# Mutations in a nanobody directed at thioredoxin

The nanobody covered a surface of Eubacteriales thioredoxin formed mostly by loops, with a short stretch of helix alongside, where polar and hydrophobic side chains lay together. All structures and outcomes below were computed, and none was measured experimentally.

Target sequence: MSVRANKDTFESEINEAEKLVIADFYSDSCVPCKRMSPLLAETEEEDPEGIKLVKLNINFDGETAQKYNVTSVPTLVFFKDGAEKARLTGAVKKAQLTETINSID

Starting nanobody: QLQLVESGGGLVQAGGSMRLSCAASGSINSDAMGWHRQAPGKQRELVAAITAIQARYDDSVKGRFTISRDNTKNTVYLQMNSLKVEDTAVYYCARLDLYGGFWREYWGQGTQVTVSS

Residues were numbered sequentially along each chain, without an antibody scheme. Each round mutated the template, meaning the best nanobody up to that point.

## Round 1: R56K

R56 in CDR2 rested against target F60. With R56K, predicted binding was essentially unchanged, and the template was kept. Lysine also reached F60, suggesting that either long side chain could cover the ring.

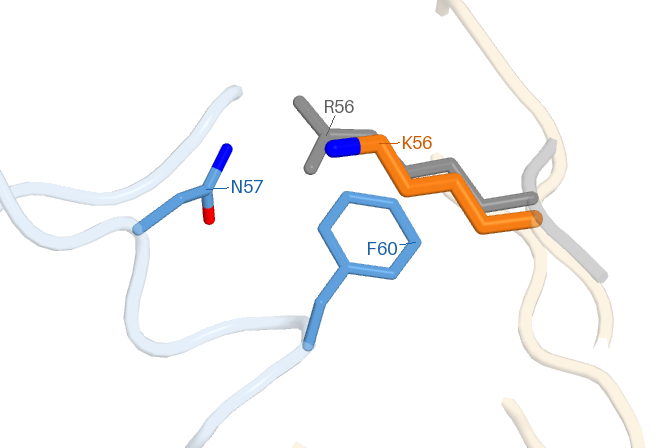
R56K beside target N57 and F60, with the old side chain gray, the new one orange and target residues blue. Only one of the repeated predictions is pictured each time, with dashes for its possible hydrogen bonds; only those that persist from model to model count as bonds in the text.

## Round 2: T51K/L96Y

T51 in CDR2 hydrogen-bonded to target D28 and lay against N59 and F60, while L96 in CDR3 grazed target I58 and N59. The variant was predicted to be a far weaker binder than the template. No reliable complex emerged, so crowding by either larger residue remained only a possibility.

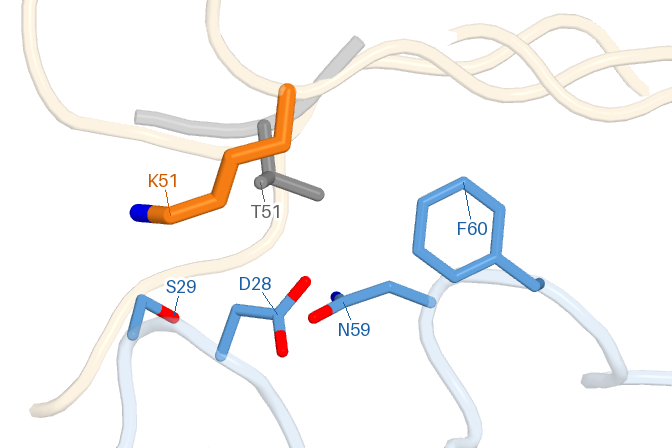
T51K with target D28, S29, N59 and F60.

## Round 3: T51W/F102Y

T51, the partner of target D28, was replaced along with CDR3 residue F102, which brushed target T71. The computed consequence was greatly weakened binding. The nanobody again could not be placed with confidence. Position 51 may have lacked room for large residues, although neither round isolated it.

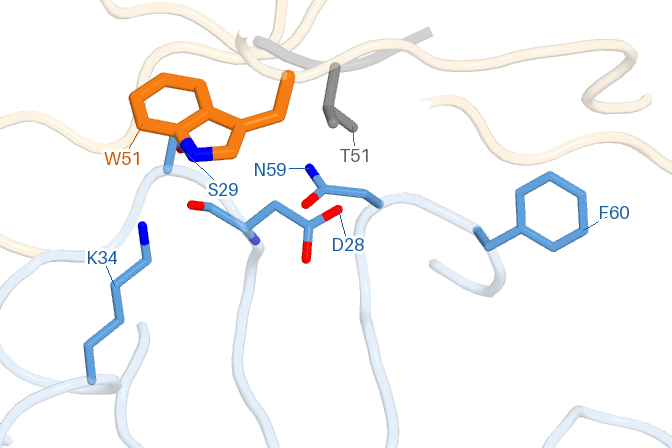
T51W near target D28, N59 and F60.

## Round 4: W103K

W103 in CDR3 lay across target I58, G62 and Q66. For W103K, binding was expected to fall sharply. The binding geometry became uncertain, probably because a flexible, charged chain could not replace a broad ring on this partly hydrophobic patch.

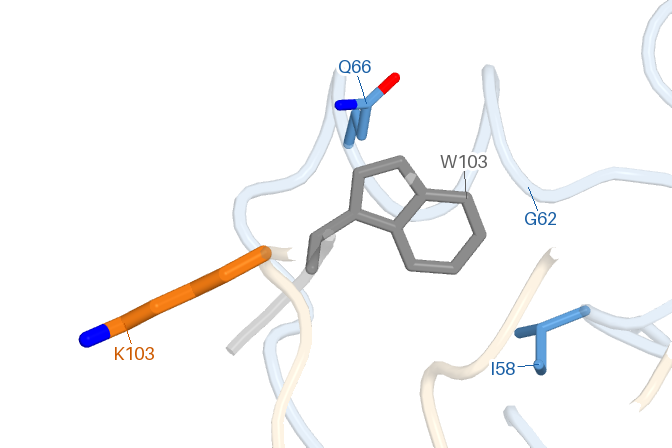
W103K with target I58, G62 and Q66.

## Round 5: E105I

E105 in CDR3 formed a hydrogen bond with Q66 on the target helix. Predicted binding improved greatly, and the E105I variant became the template.

Isoleucine itself scarcely reached Q66, but the nanobody shifted. Its G101 formed a backbone hydrogen bond with target V73, its L96 met target I58, and its L98 moved from target I58 to C30. Removing glutamate may have spared the cost of burying a charge and let CDR3 settle differently.

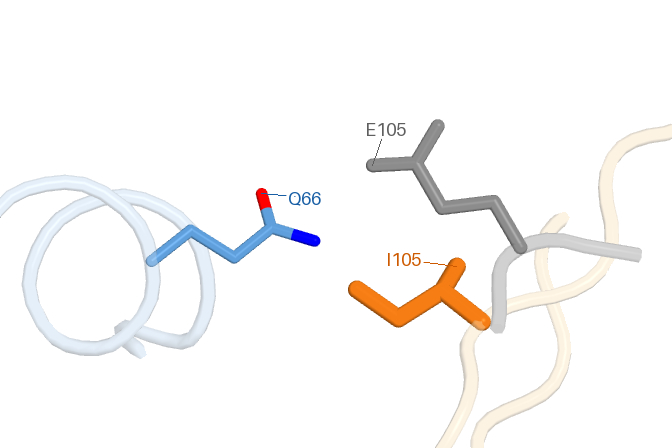
E105I beside target Q66.

## Round 6: L98I

L98 in CDR3 now touched target C30 and V73. The L98I variant was modelled as binding about as well as the template and was not retained. Isoleucine kept only the V73 contact, which suggested that touching C30 mattered little.

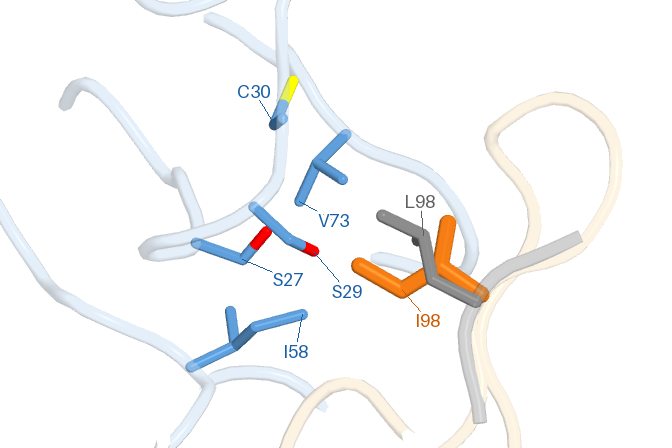
L98I near target S29, C30 and V73.

## Round 7: A32S/G101R

A32 in CDR1 sat against target N59, and G101 in CDR3 paired with the backbone of target V73. The predicted consequence was stronger binding, and both mutations entered the template.

Serine added a hydrogen bond to N59. Arginine preserved the backbone pairing while lying against target S72 and hydrogen-bonding to it. Elsewhere, target E63 gained a salt bridge with framework R44 and contact with framework W107, and target G62 met nanobody I105. Either mutation, or both, could have supplied the gain.

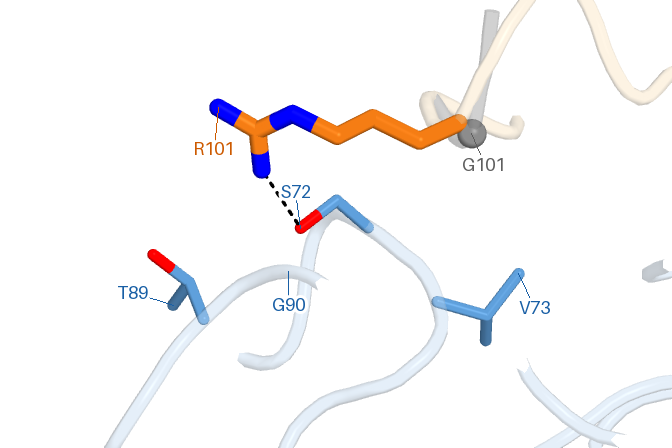
G101R with target S72, V73, T89 and G90.

## Round 8: A55I/W103F

A55 in CDR2 had no persistent target contact. W103 spanned target I58, G62, A65, Q66 and V70 through S72, with hydrogen bonds to the backbones of V70 and T71. For A55I/W103F, binding was expected to rise, and both mutations were carried forward.

Phenylalanine gave up the helix contacts and the V70 hydrogen bond, kept the T71 backbone pairing and reached target V73. Nanobody L98 and I105 settled against target S29 and Q66, respectively. Because I55 still made no lasting contact, a better fit of the smaller ring was plausible, but an indirect contribution from I55 could not be excluded.

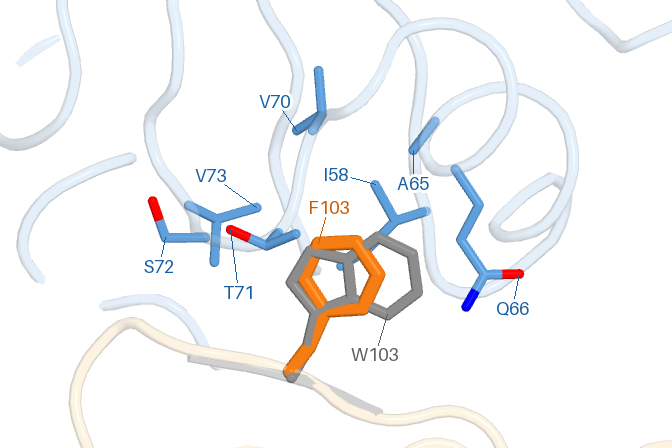
W103F near target I58, Q66 and V70 through V73.

## Round 9: Q54A/F102R

Q54 in CDR2 hydrogen-bonded to target D28 and touched F60, while nanobody F102 leaned on target S72. Predicted binding weakened relative to the template. Both replacements made only glancing contact, a loss that apparently outweighed new packing between nanobody R101 and target G90.

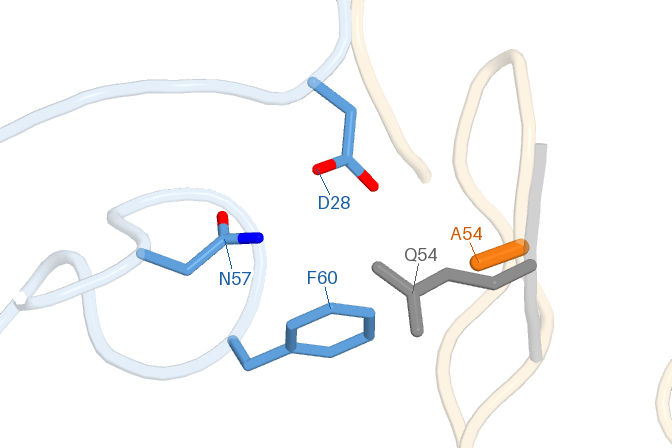
Q54A with target D28, N57 and F60.

## Round 10: A49S/F103Y

A49 in CDR2 abutted target F60, and nanobody F103 covered target I58 and V70 through V73. The variant was predicted to bind far more weakly than the template. No dependable arrangement was obtained. Each mutation added a hydroxyl at a largely nonpolar contact, where burying it may have been costly.

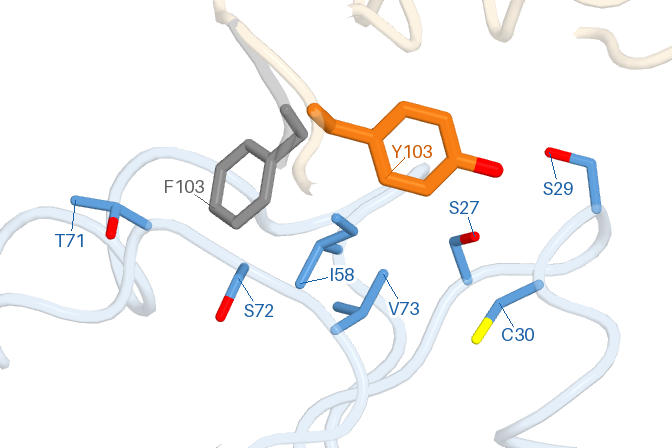
F103Y laid onto the template's pose, near target I58, T71, S72 and V73.

## Round 11: S30R/L98T

S30 in CDR1 made no stable target contact, whereas L98 in CDR3 rested on target S29. The computed consequence was weaker binding. R30 remained unengaged, T98 only skimmed the surface, and nanobody R101 lost its hold on target S72 and V73. Despite some new packing elsewhere, this suggested that leucine had helped to position CDR3.

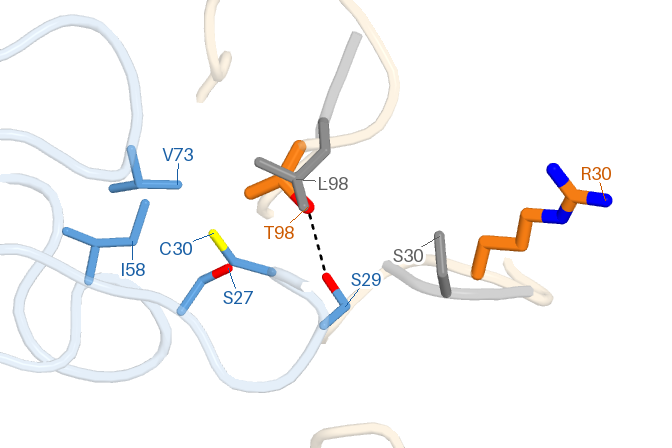
S30R and L98T with target S27, S29, C30, I58 and V73.

## Round 12: L98S/R101T

In CDR3, L98 contacted target S29, and R101 engaged target S72 and V73. For L98S/R101T, binding was expected to fall. Serine hardly reached S29, and threonine kept the V73 backbone bond but lost S72. Both side chains were probably too short to maintain the earlier contacts.

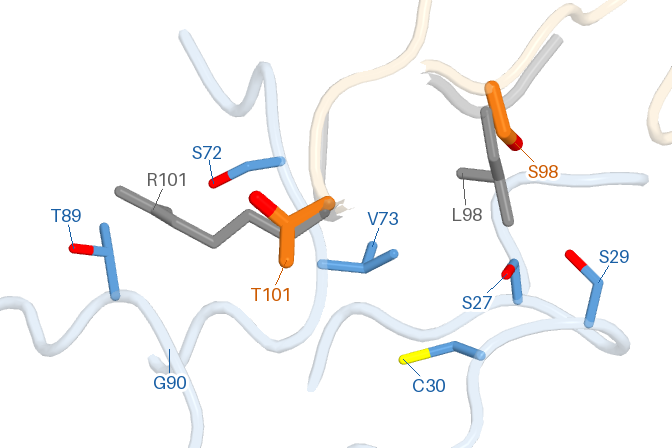
L98S and R101T near target S29, S72 and V73.

## Round 13: Q54I/R56G

Q54 and R56 in CDR2 both touched target F60, and Q54 also bonded to target D28. Predicted binding declined relative to the template. Isoleucine retained F60 but could not supply the hydrogen bond, glycine made little contact with the ring, and nanobody L98 left target S29. Any of these losses may have contributed.

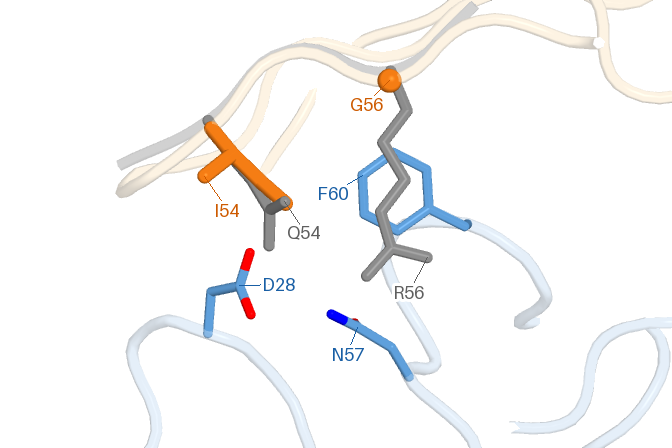
Q54I and R56G with target D28, N57 and F60.

## Round 14: S32K/A49G

Nanobody S32 hydrogen-bonded to target N59, and the methyl group of nanobody A49 met target F60. The variant was modelled as a much weaker binder than the template. Lysine touched N59 without the hydrogen bond, and glycine nearly lost F60, so the pair probably loosened the grip on two adjacent target residues.

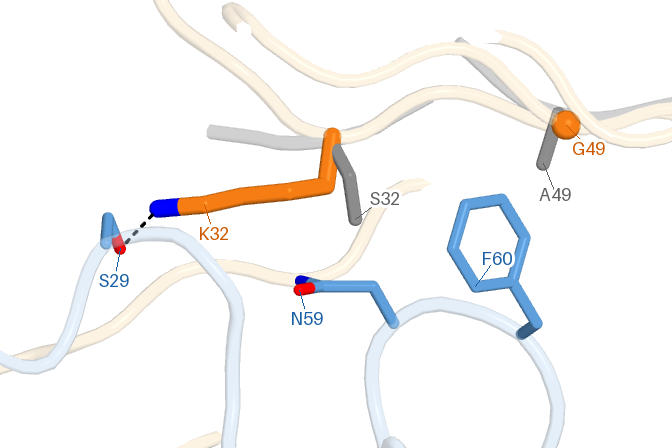
S32K and A49G with target S29, N59 and F60.

## Round 15: Q54V/L96S

Q54 bridged target D28 and F60, while L96 in CDR3 lay against target I58. The predicted consequence was a large loss of binding. Both shorter residues made only marginal contact, and nanobody I105 slipped off target Q66. New contacts from nanobody A52 to target D28 and S29 apparently did not compensate.

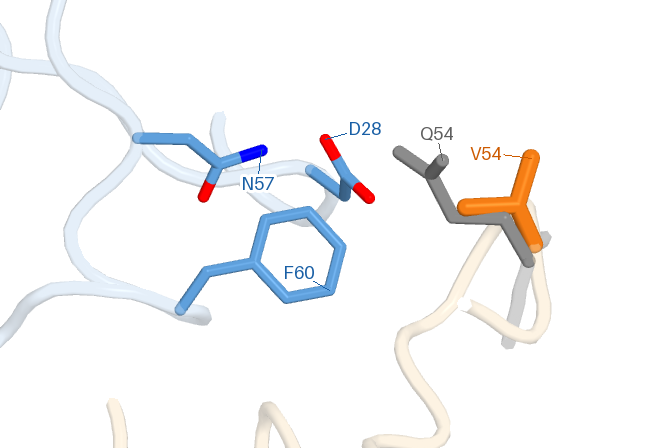
Q54V with target D28, N57 and F60.

## Round 16: Q54M/L98N

Q54, in contact with target D28 and F60, was mutated together with L98, the neighbor of target S29. Binding was expected to fall steeply. Methionine kept F60 but lost the D28 bond. Asparagine bonded to target S27, yet nanobody R101 detached from target S72 and V73, as in round 11, hinting that a polar residue at position 98 could unsettle CDR3.

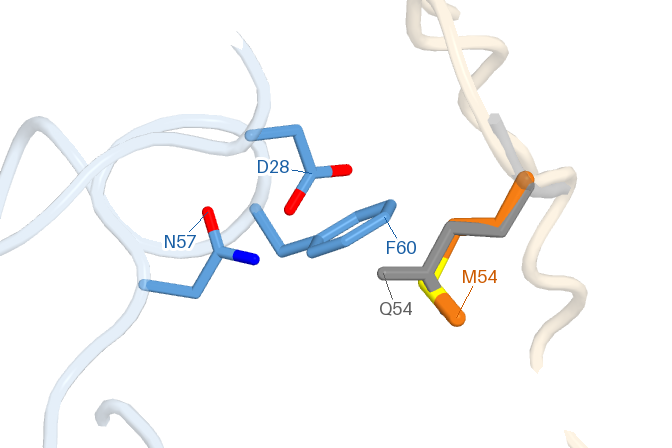
Q54M with target D28, N57 and F60.

## Round 17: A49L/F103Y

Nanobody A49 touched target F60, and nanobody F103 occupied the patch between target I58 and V73. Predicted binding weakened relative to the template. Leucine reached target N59 as well as F60. Tyrosine bonded to the target V70 backbone and exchanged V73 for Q66, which lost its contact with nanobody I105.

These contacts did not clearly explain the decline. It was milder than with A49S/F103Y, suggesting that position 49 tolerated nonpolar bulk better than a hydroxyl.

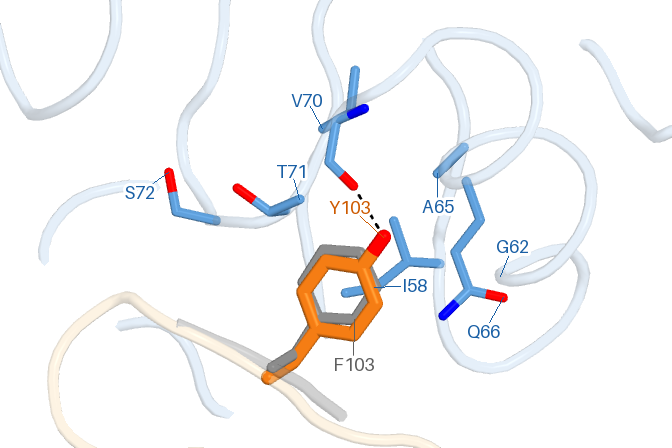
F103Y near target I58, Q66, V70, T71 and S72.

## The A32S/A55I/G101R/W103F/E105I nanobody

The template from round 8 ranked highest overall, with predicted binding far stronger than that of the starting nanobody.

Final sequence: QLQLVESGGGLVQAGGSMRLSCAASGSINSDSMGWHRQAPGKQRELVAAITAIQIRYDDSVKGRFTISRDNTKNTVYLQMNSLKVEDTAVYYCARLDLYGRFFRIYWGQGTQVTVSS

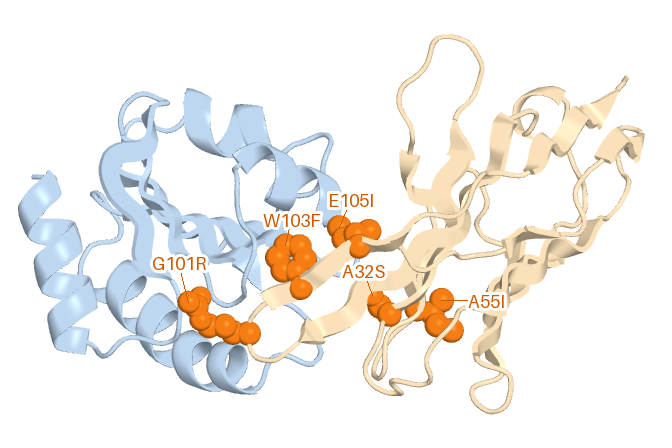
The final complex, with thioredoxin pale blue, the nanobody pale orange and side chains that differ from the start as orange spheres.

Around target D28, N59 and F60, the predictions favored hydrogen-bonding side chains at nanobody positions 32, 51 and 54 (serine, threonine and glutamine), with alanine at 49 and arginine or lysine at 56 against the F60 ring. In CDR3, they favored leucine at 96, leucine or isoleucine at 98, phenylalanine at 103 over target I58 and V70 through V73, and arginine at 101 beside target S72. Backbone pairing with target T71 and V73 accompanied this arrangement. The clearest single gain came from isoleucine in place of glutamate at 105, next to the target helix.

The predictions disfavored lysine at 103. On the less certain evidence of paired mutations, they also disfavored bulky residues at 51, lysine at 32, loss of the D28 hydrogen bond from 54, small polar residues at 96 or 98, glycine beside target F60, and added hydroxyls at 49 or 103.